Antibody recognition of an Entamoeba histolytica FERM domain-containing protein

The target is a FERM domain-containing protein from Entamoeba histolytica: MTKVVTMRIRFPKTYPVIYKTLRVDGELTVKASIEFIAEALHMPPEDGIGLYLPSAKKWLDNGTTLATYQEDIGEEVCLIHF

The starting antibody Fv, numbered sequentially along each chain: VH: QVQLVQSGAEVKKPGASVKVSCKASGYTFTDYSIHWVRQAPGQGLEWMGNIFRSEGLTNYAEKFKNRVTMTRDTSISTAYMELSRLRSDDTAVYYCARPGDKTGFLYWGQGTLVTVSS VL: DIVMTQSPLSLPVTPGEPASISCRSSQNLSEIDVDNGVEWYLQKPGQSPQLLIYKTSNRLSGVPDRFSGSGSGTDFTLKISRVEAEDVGVYYCFQMGLLSVTFGQGTKVEIK

The predicted pose of the binder on its target:
């Protein structure tokens, strides 16, 4: 069964949305999730964007599944440039 | 000029696999994702999944997750879709498609007919 | 999955008259996922699909202004103000969300 991860995301200023709660397939890696969010929003590719968890002062690892961070992602995450 | 050119029609037996290719030209291949969409005869369009621009990462529709593999060879600007354990209801035209800049699927391949007959 | 339901499924038209195609989503697209609206594709006989409209109402460059898209939430509409012979084919609405990516079943537009 697919695990769904709910994220409250603050977006970069270049995105058409400022802030949104999104439900994402937790089986995707962090990197694939970033790519799919951009794809679904029809955003052109951008280098150097990651998911940052401000409450833990921590970048989420691109190669790790979102579901691995599910307990850490309880508040807001930022989609921002490194 | 962006162009997506697919491999030729295939005839397969149930239980076999098929691998359809999609050769891209006219743009930097690794800057865009490639999506796969199929259409059974007389039926509508069905999204199967995509391969992202980065590192060959993929996202599959739940219906196909256990049978589909999407890959690419960046040295020849070619994407592939492989569907295994074929059934007769997998008979369809298979399309590759690329998004435009800030738009939907702007560029489409010509389609590849895969016929699965028992 | 989010089901996109088109109406009508078959639409015979007389050239020069308007046509309207409805697309209803099973869930409110602005409330459950990225709010990217819907896209509309035309597949002419024997051809690959072609994009007409994205983000509900944005006409792709080169698409005639007789095509317009509108809607929000669960209800979306494609209108053709004056149908021409070249407009025949099957029209599909489409949505891409993070948990569901689906086409409508298609609306076949034909000349009477």

All structures and outcomes here are computed predictions, and none has been checked by experiment.

Round 1 makes heavy H35Y in CDR-H1, which is expected to enhance affinity. Histidine and tyrosine both hydrogen-bond to target E39 and rest against it, while heavy N59 loses its packing with target F36, so the contacts do not explain the gain. The variant becomes the working design.

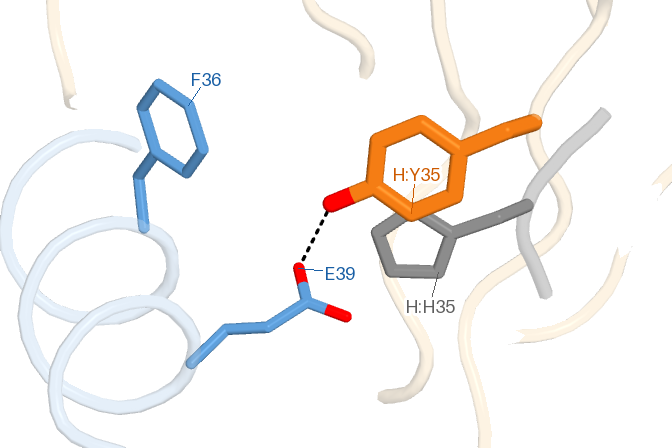
Heavy H35Y, with the old side chain in gray, the new one in orange, and target F36 and E39 in blue. Only one of the repeated predictions is pictured each time, with dashes for its possible hydrogen bonds; the text follows the consensus of the predictions, so the two can differ.

Round 2 tries heavy F52L in CDR-H2, and a large reduction in affinity is expected. The phenylalanine lies against E35 and F36 on the target helix; with leucine, no reliable binding pose emerges. In this background the complex may depend on the broad aromatic ring, and the substitution is dropped.

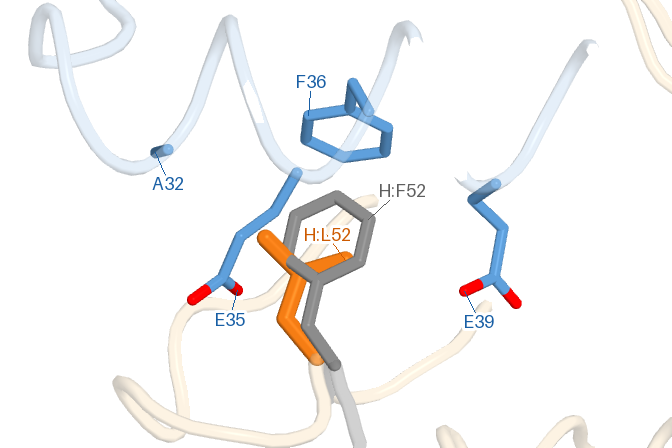
Heavy F52L beside target A32, E35, F36 and E39.

Round 3 pairs heavy T103R in CDR-H3 with light L98F in CDR-L3, a combination expected to reduce affinity sharply. Heavy T103 only grazes target H42, whereas light L98 sits in a hydrophobic patch formed by target L22, F36 and I37. The variant cannot be placed with confidence and is discarded. Both new side chains are bulkier, and either could be responsible.

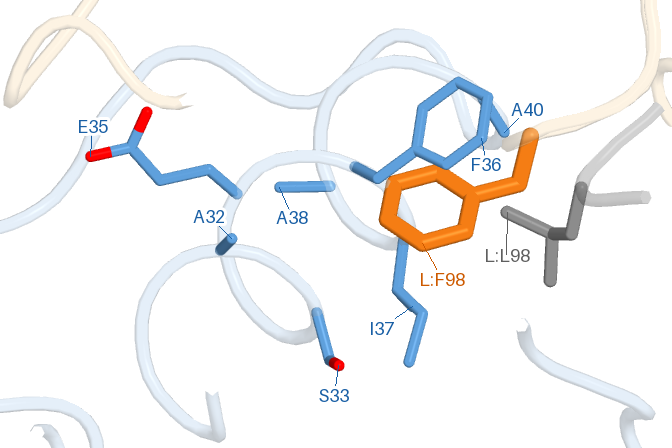
Light L98F, overlaid on the earlier design's pose, with target helix residues including F36, I37 and A40.

In round 4, heavy F52H is expected to reduce affinity. The antibody adopts a different pose, in which histidine lies against target P16 and hydrogen-bonds to its backbone, replacing the contacts with target E35 and F36. A polar ring may be a poorer match for the original site. The working design is unchanged.

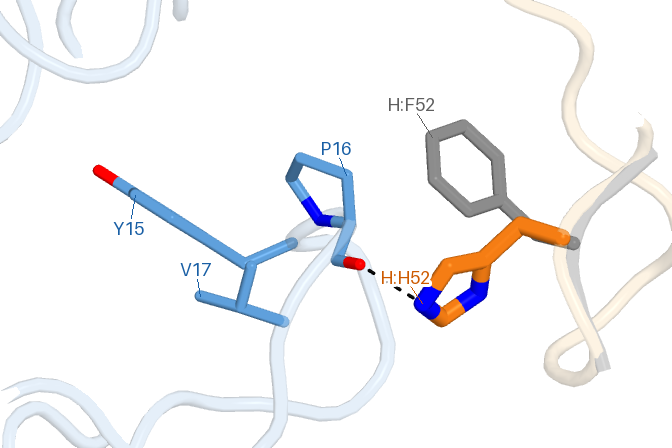
Heavy F52H near target Y15, P16 and V17, with the old binder overlaid on the new pose.

Round 5 combines heavy N59F in CDR-H2, heavy D101E in CDR-H3 and light I32Y in CDR-L1. Together they are expected to enhance affinity. Heavy F59 turns glancing contacts with target D25 and F36 into packing, while heavy E101 stays at the fringe of target H42. Where isoleucine only brushes target R23, light Y32 lies against T21 and R23 and forms a backbone-to-backbone hydrogen bond with R23. Light S30 also gains a backbone hydrogen bond to target K20, although heavy K65 loses its salt bridge to target D25. This round cannot apportion the credit, and all three substitutions are carried forward.

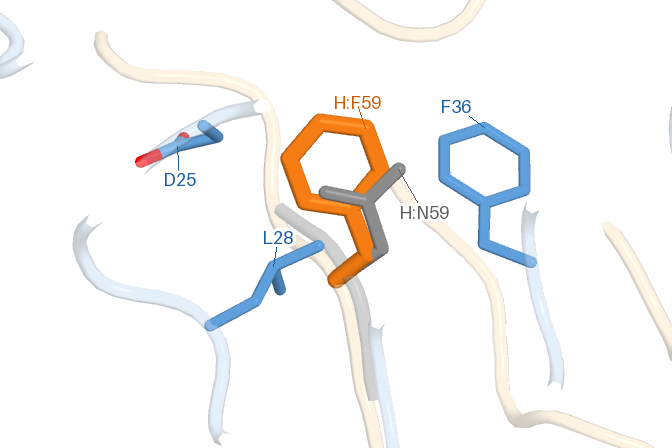
Heavy N59F with target D25, L28 and F36.

Round 6 introduces heavy T103S, with affinity expected to stay about the same. Serine, like threonine, hardly reaches target H42, so the missing methyl group appears to matter little. The substitution is not adopted.

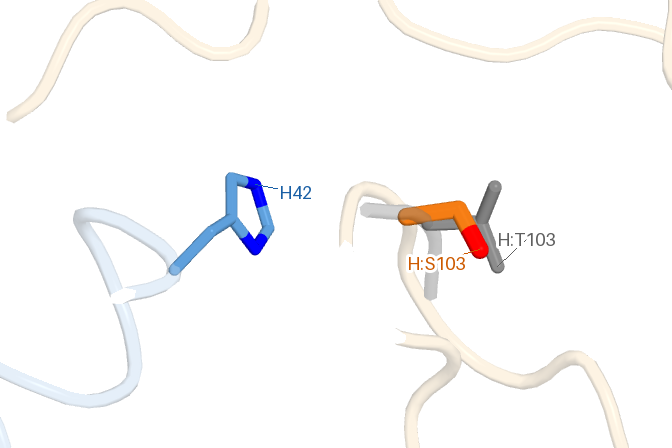
Heavy T103S next to target H42.

Round 7 makes heavy F52L and heavy T103S together, and the pair is expected to enhance affinity. Heavy L52 exchanges contact with target F36 for E35 and E39, while heavy S103 remains peripheral. Nearby, heavy R53 gains a salt bridge to target E39, and heavy S54 meets target P45. Since serine alone is neutral, leucine is the likely contributor. Its opposite effect in round 2 suggests that it needs support from the substitutions added since. Both changes enter the working design.

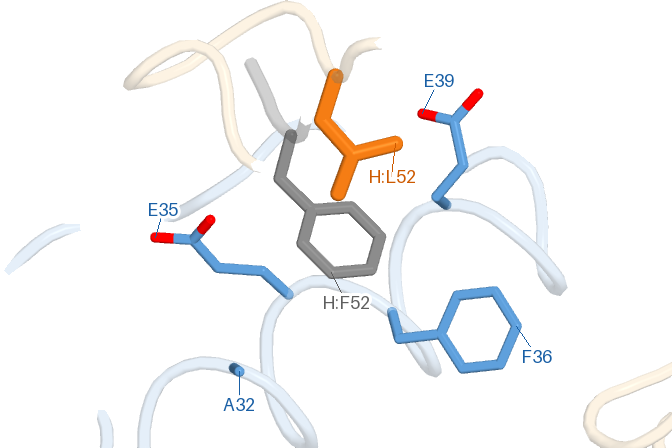
Heavy F52L shown with target A32, E35, F36 and E39.

Round 8 alters CDR-L3 with light L98P and light L99W, which are expected to reduce affinity greatly. Light L98 covers target L22, F36 and I37, and light L99 covers V4, R23 and V24 on the target strands. No dependable pose remains. Proline may distort the loop or tryptophan may crowd the strands, and both leucines stay.

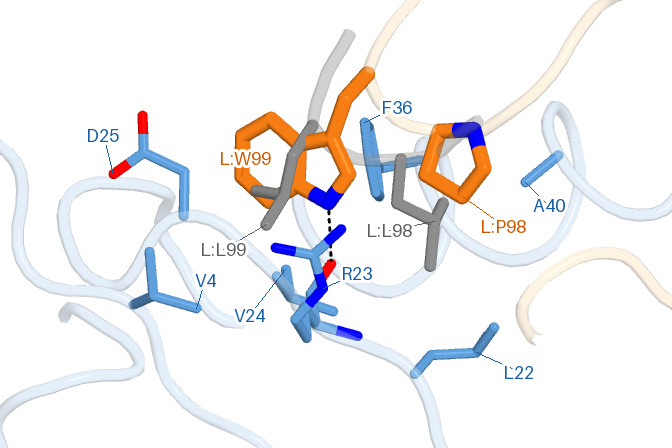
Light L98P and L99W among target V4, L22, R23, V24, D25, F36 and A40.

Round 9 brings heavy R53V and light Y32Q, with a steep reduction in affinity expected. The arginine forms a salt bridge with target E39, hydrogen-bonds to the M43 backbone and leans on P44 and P45. The tyrosine holds target T6, T21 and R23. With both replaced, the pose is uncertain and neither loss can be singled out. The pair is set aside.

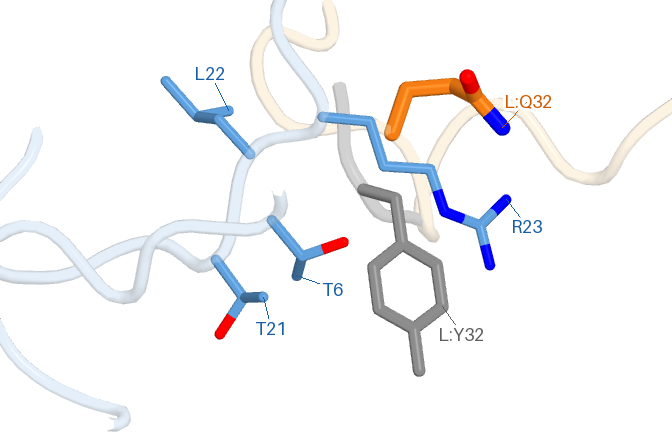
Light Y32Q, overlaid on the earlier design's pose, with target T6, T21, L22 and R23.

Round 10 restores three starting residues through heavy F59N, heavy E101D and light Y32I. This is expected to reduce affinity markedly. Heavy N59 keeps target F36 but loses L28, and heavy D101 remains marginal. Light I32 gives up the strand packing and the backbone bond to target R23, the largest visible change. The working design keeps all three residues from round 5.

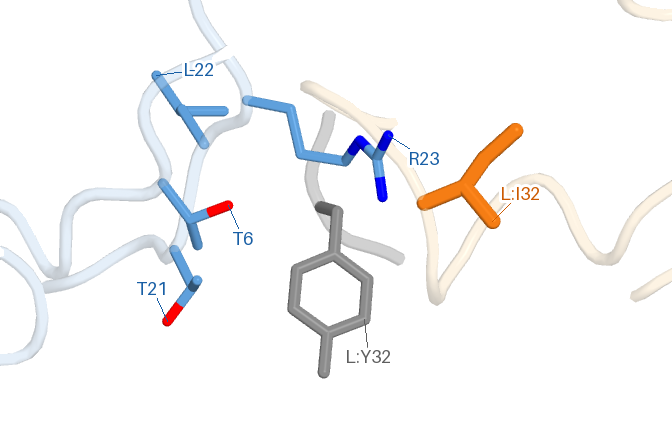
Light Y32I beside target T6, T21, L22 and R23.

In round 11, heavy Y35N is expected to leave affinity essentially unchanged. The tyrosine's hydrogen bond to target E39 disappears, and asparagine finds no lasting contact, so that bond seems dispensable in this background. Tyrosine is retained.

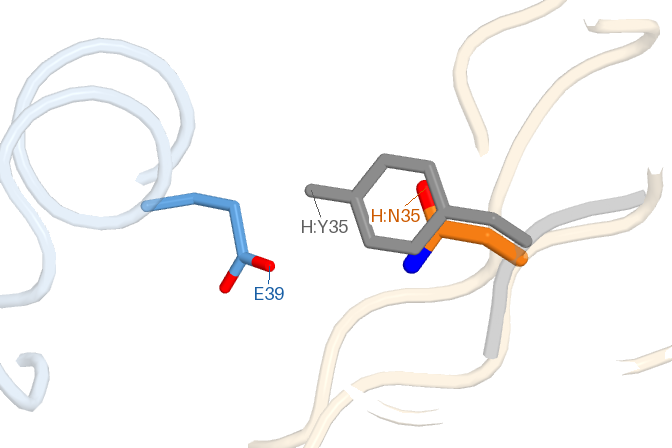
Heavy Y35N with target E39.

Round 12 makes heavy G104T in CDR-H3, and enhanced affinity is expected. Both residues merely skim target H42, but light M96 now packs against target F36 and A40, and heavy F59 reaches target A32. Threonine restricts the backbone more than glycine does, so it may act indirectly by settling the neighbouring loops. It joins the working design.

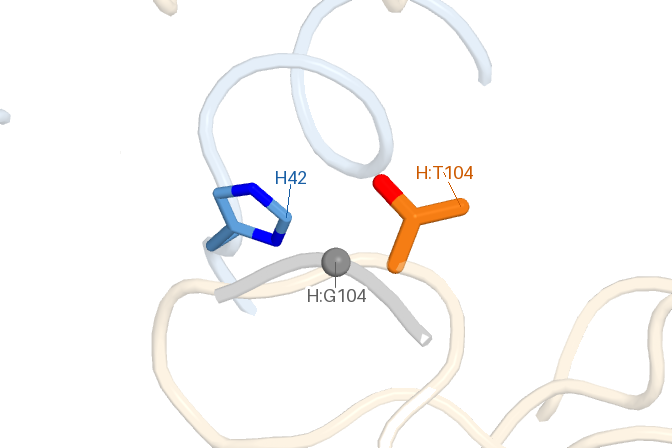
Heavy G104T near target H42.

Round 13 tests light Y32M, which is expected to reduce affinity severely. Methionine makes no stable contact, forfeiting the packing against target T6, T21 and R23 and the backbone bond to R23. Light S30 also loses its bond to target K20. Methionine has the same backbone groups as tyrosine, so the ring probably holds the loop where these bonds can form. Tyrosine stays.

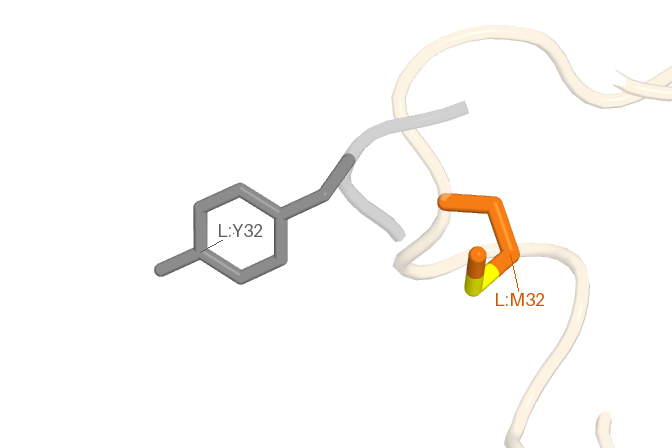
Light Y32M, with the old binder overlaid on the new pose and no target residue drawn.

Round 14 combines heavy L52Y, heavy R53D and, in CDR-L1, light V34F. A large reduction in affinity is expected. Heavy Y52 keeps target E35 and E39 and adds P45 and a hydrogen bond to the M43 backbone. Light F34 extends beyond target A40 and L41 to F11, V17, L22 and I37. Heavy D53, however, loses target P44 and P45 and brings negative charge toward an acidic helix. Repulsion or crowding could outweigh the added contacts, and none of the three is kept.

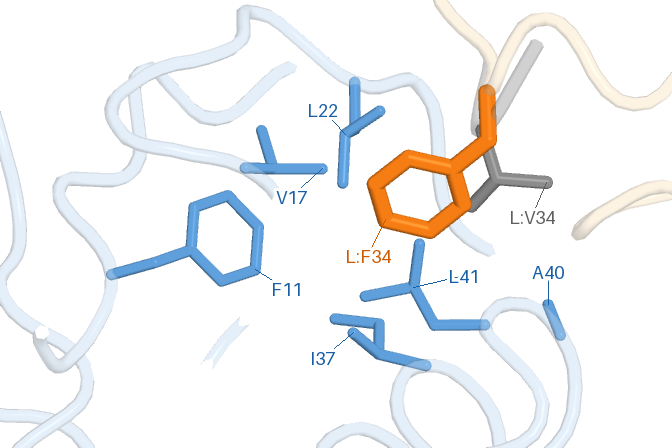
Light V34F among target F11, V17, L22, I37, A40 and L41.

With light M96L in CDR-L3, round 15 is expected to have little effect on affinity. Methionine packs against target F36 and A40, whereas leucine only brushes E39, A40 and H42. That packing may therefore not explain the gain in round 12. Methionine remains in place.

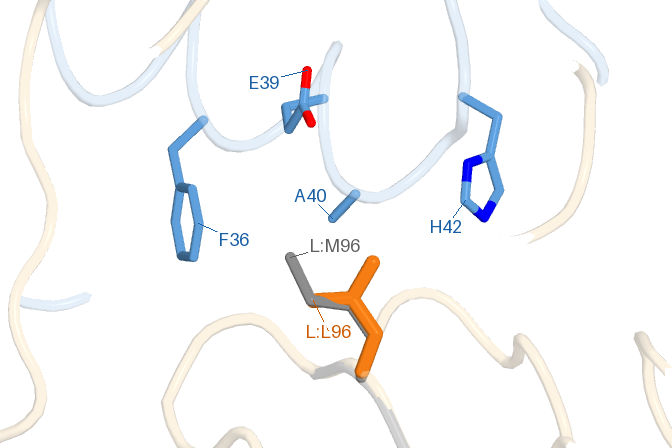
Light M96L with target F36, E39, A40 and H42.

Round 16 pairs heavy Y35N with light Y32S and is expected to reduce affinity strongly. Asparagine loses the hydrogen bond to target E39, and serine retains only a faint touch on target R23. Because heavy Y35N alone is neutral in round 11, the missing light-chain ring is the likelier cause. Neither substitution is adopted.

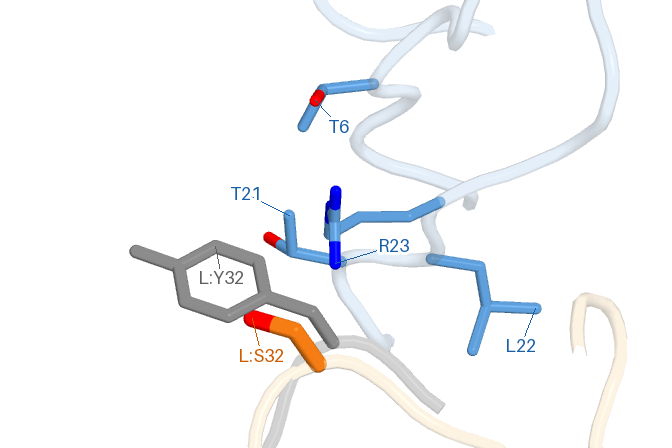
Light Y32S beside target T6, T21, L22 and R23.

Round 17 makes heavy L52F and light Y32I, and much reduced affinity is expected. Phenylalanine adds target F36 to the contacts with E35 and E39, but isoleucine has no persistent hold on the target. The result fits the other replacements of light Y32, though heavy F52 may contribute too. The working design stands.

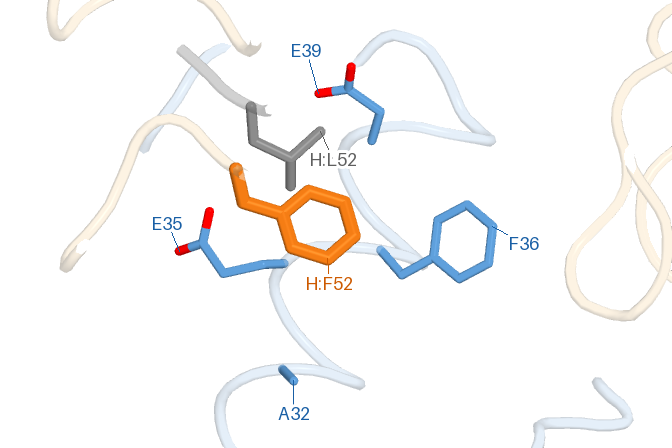
Heavy L52F with target A32, E35, F36 and E39.

Round 18 introduces heavy Y35M and light V34F, which are expected to reduce affinity substantially. Methionine touches target E39 without the hydrogen bond, and phenylalanine again spreads from target A40 and L41 to F11, L22 and I37. Meanwhile heavy L52, L57 and F59 lose contact with target E39, E35 and A32, respectively. The larger light-chain residue may shift the antibody on the helix, but its effect is never isolated. Both substitutions are dropped.

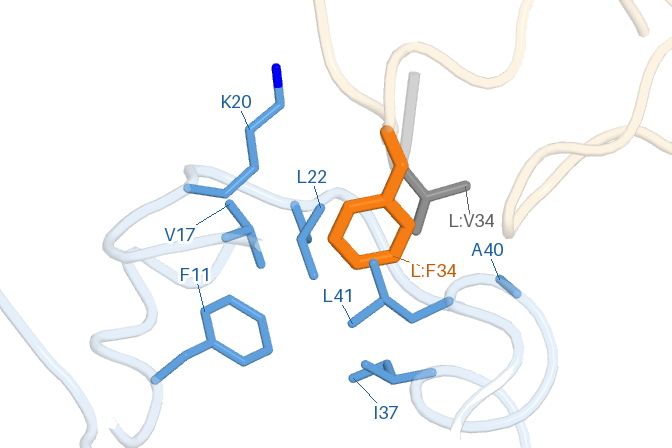
Light V34F among target F11, V17, K20, L22, I37, A40 and L41.

The best design overall is the working design from round 12. It carries heavy H35Y, F52L, N59F, D101E, T103S and G104T with light I32Y, which together are expected to enhance affinity greatly over the start.

Its sequence: VH: QVQLVQSGAEVKKPGASVKVSCKASGYTFTDYSIYWVRQAPGQGLEWMGNILRSEGLTFYAEKFKNRVTMTRDTSISTAYMELSRLRSDDTAVYYCARPGEKSTFLYWGQGTLVTVSS VL: DIVMTQSPLSLPVTPGEPASISCRSSQNLSEYDVDNGVEWYLQKPGQSPQLLIYKTSNRLSGVPDRFSGSGSGTDFTLKISRVEAEDVGVYYCFQMGLLSVTFGQGTKVEIK

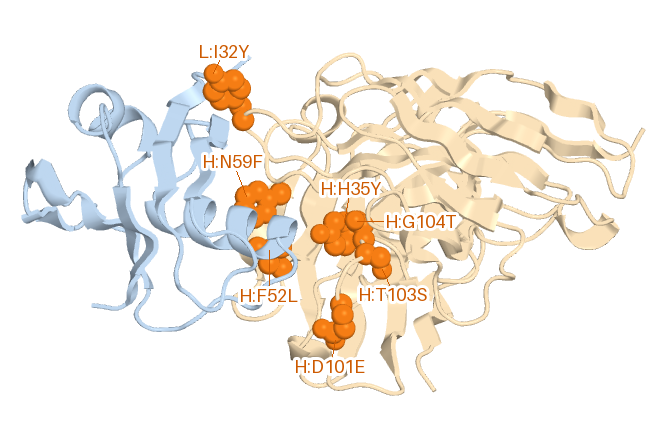
The final complex, with the target in pale blue, the binder in pale orange, and side chains that differ from the start as orange spheres.

The predictions favor a binder that holds both the target's strand around R23 and its helix around F36. The clearest requirement is tyrosine at light 32, lying against target T6, T21 and R23 while its backbone pairs with R23. Aliphatic residues at light 34, 98 and 99 cover the adjoining hydrophobic surface. On the heavy chain, the favored arrangement puts F59 against target L28, A32 and F36, R53 against target P44 and P45, and threonine at 104. Leucine suits heavy 52 only in the later background, while heavy 35, heavy 103 and light 96 tolerate some change.

The predictions argue against replacing light Y32 or placing histidine at heavy 52. Less certainly, because the evidence comes from combined substitutions, they also disfavor removing heavy R53, putting large aromatics at light 34, 98 or 99, and putting proline at light 98.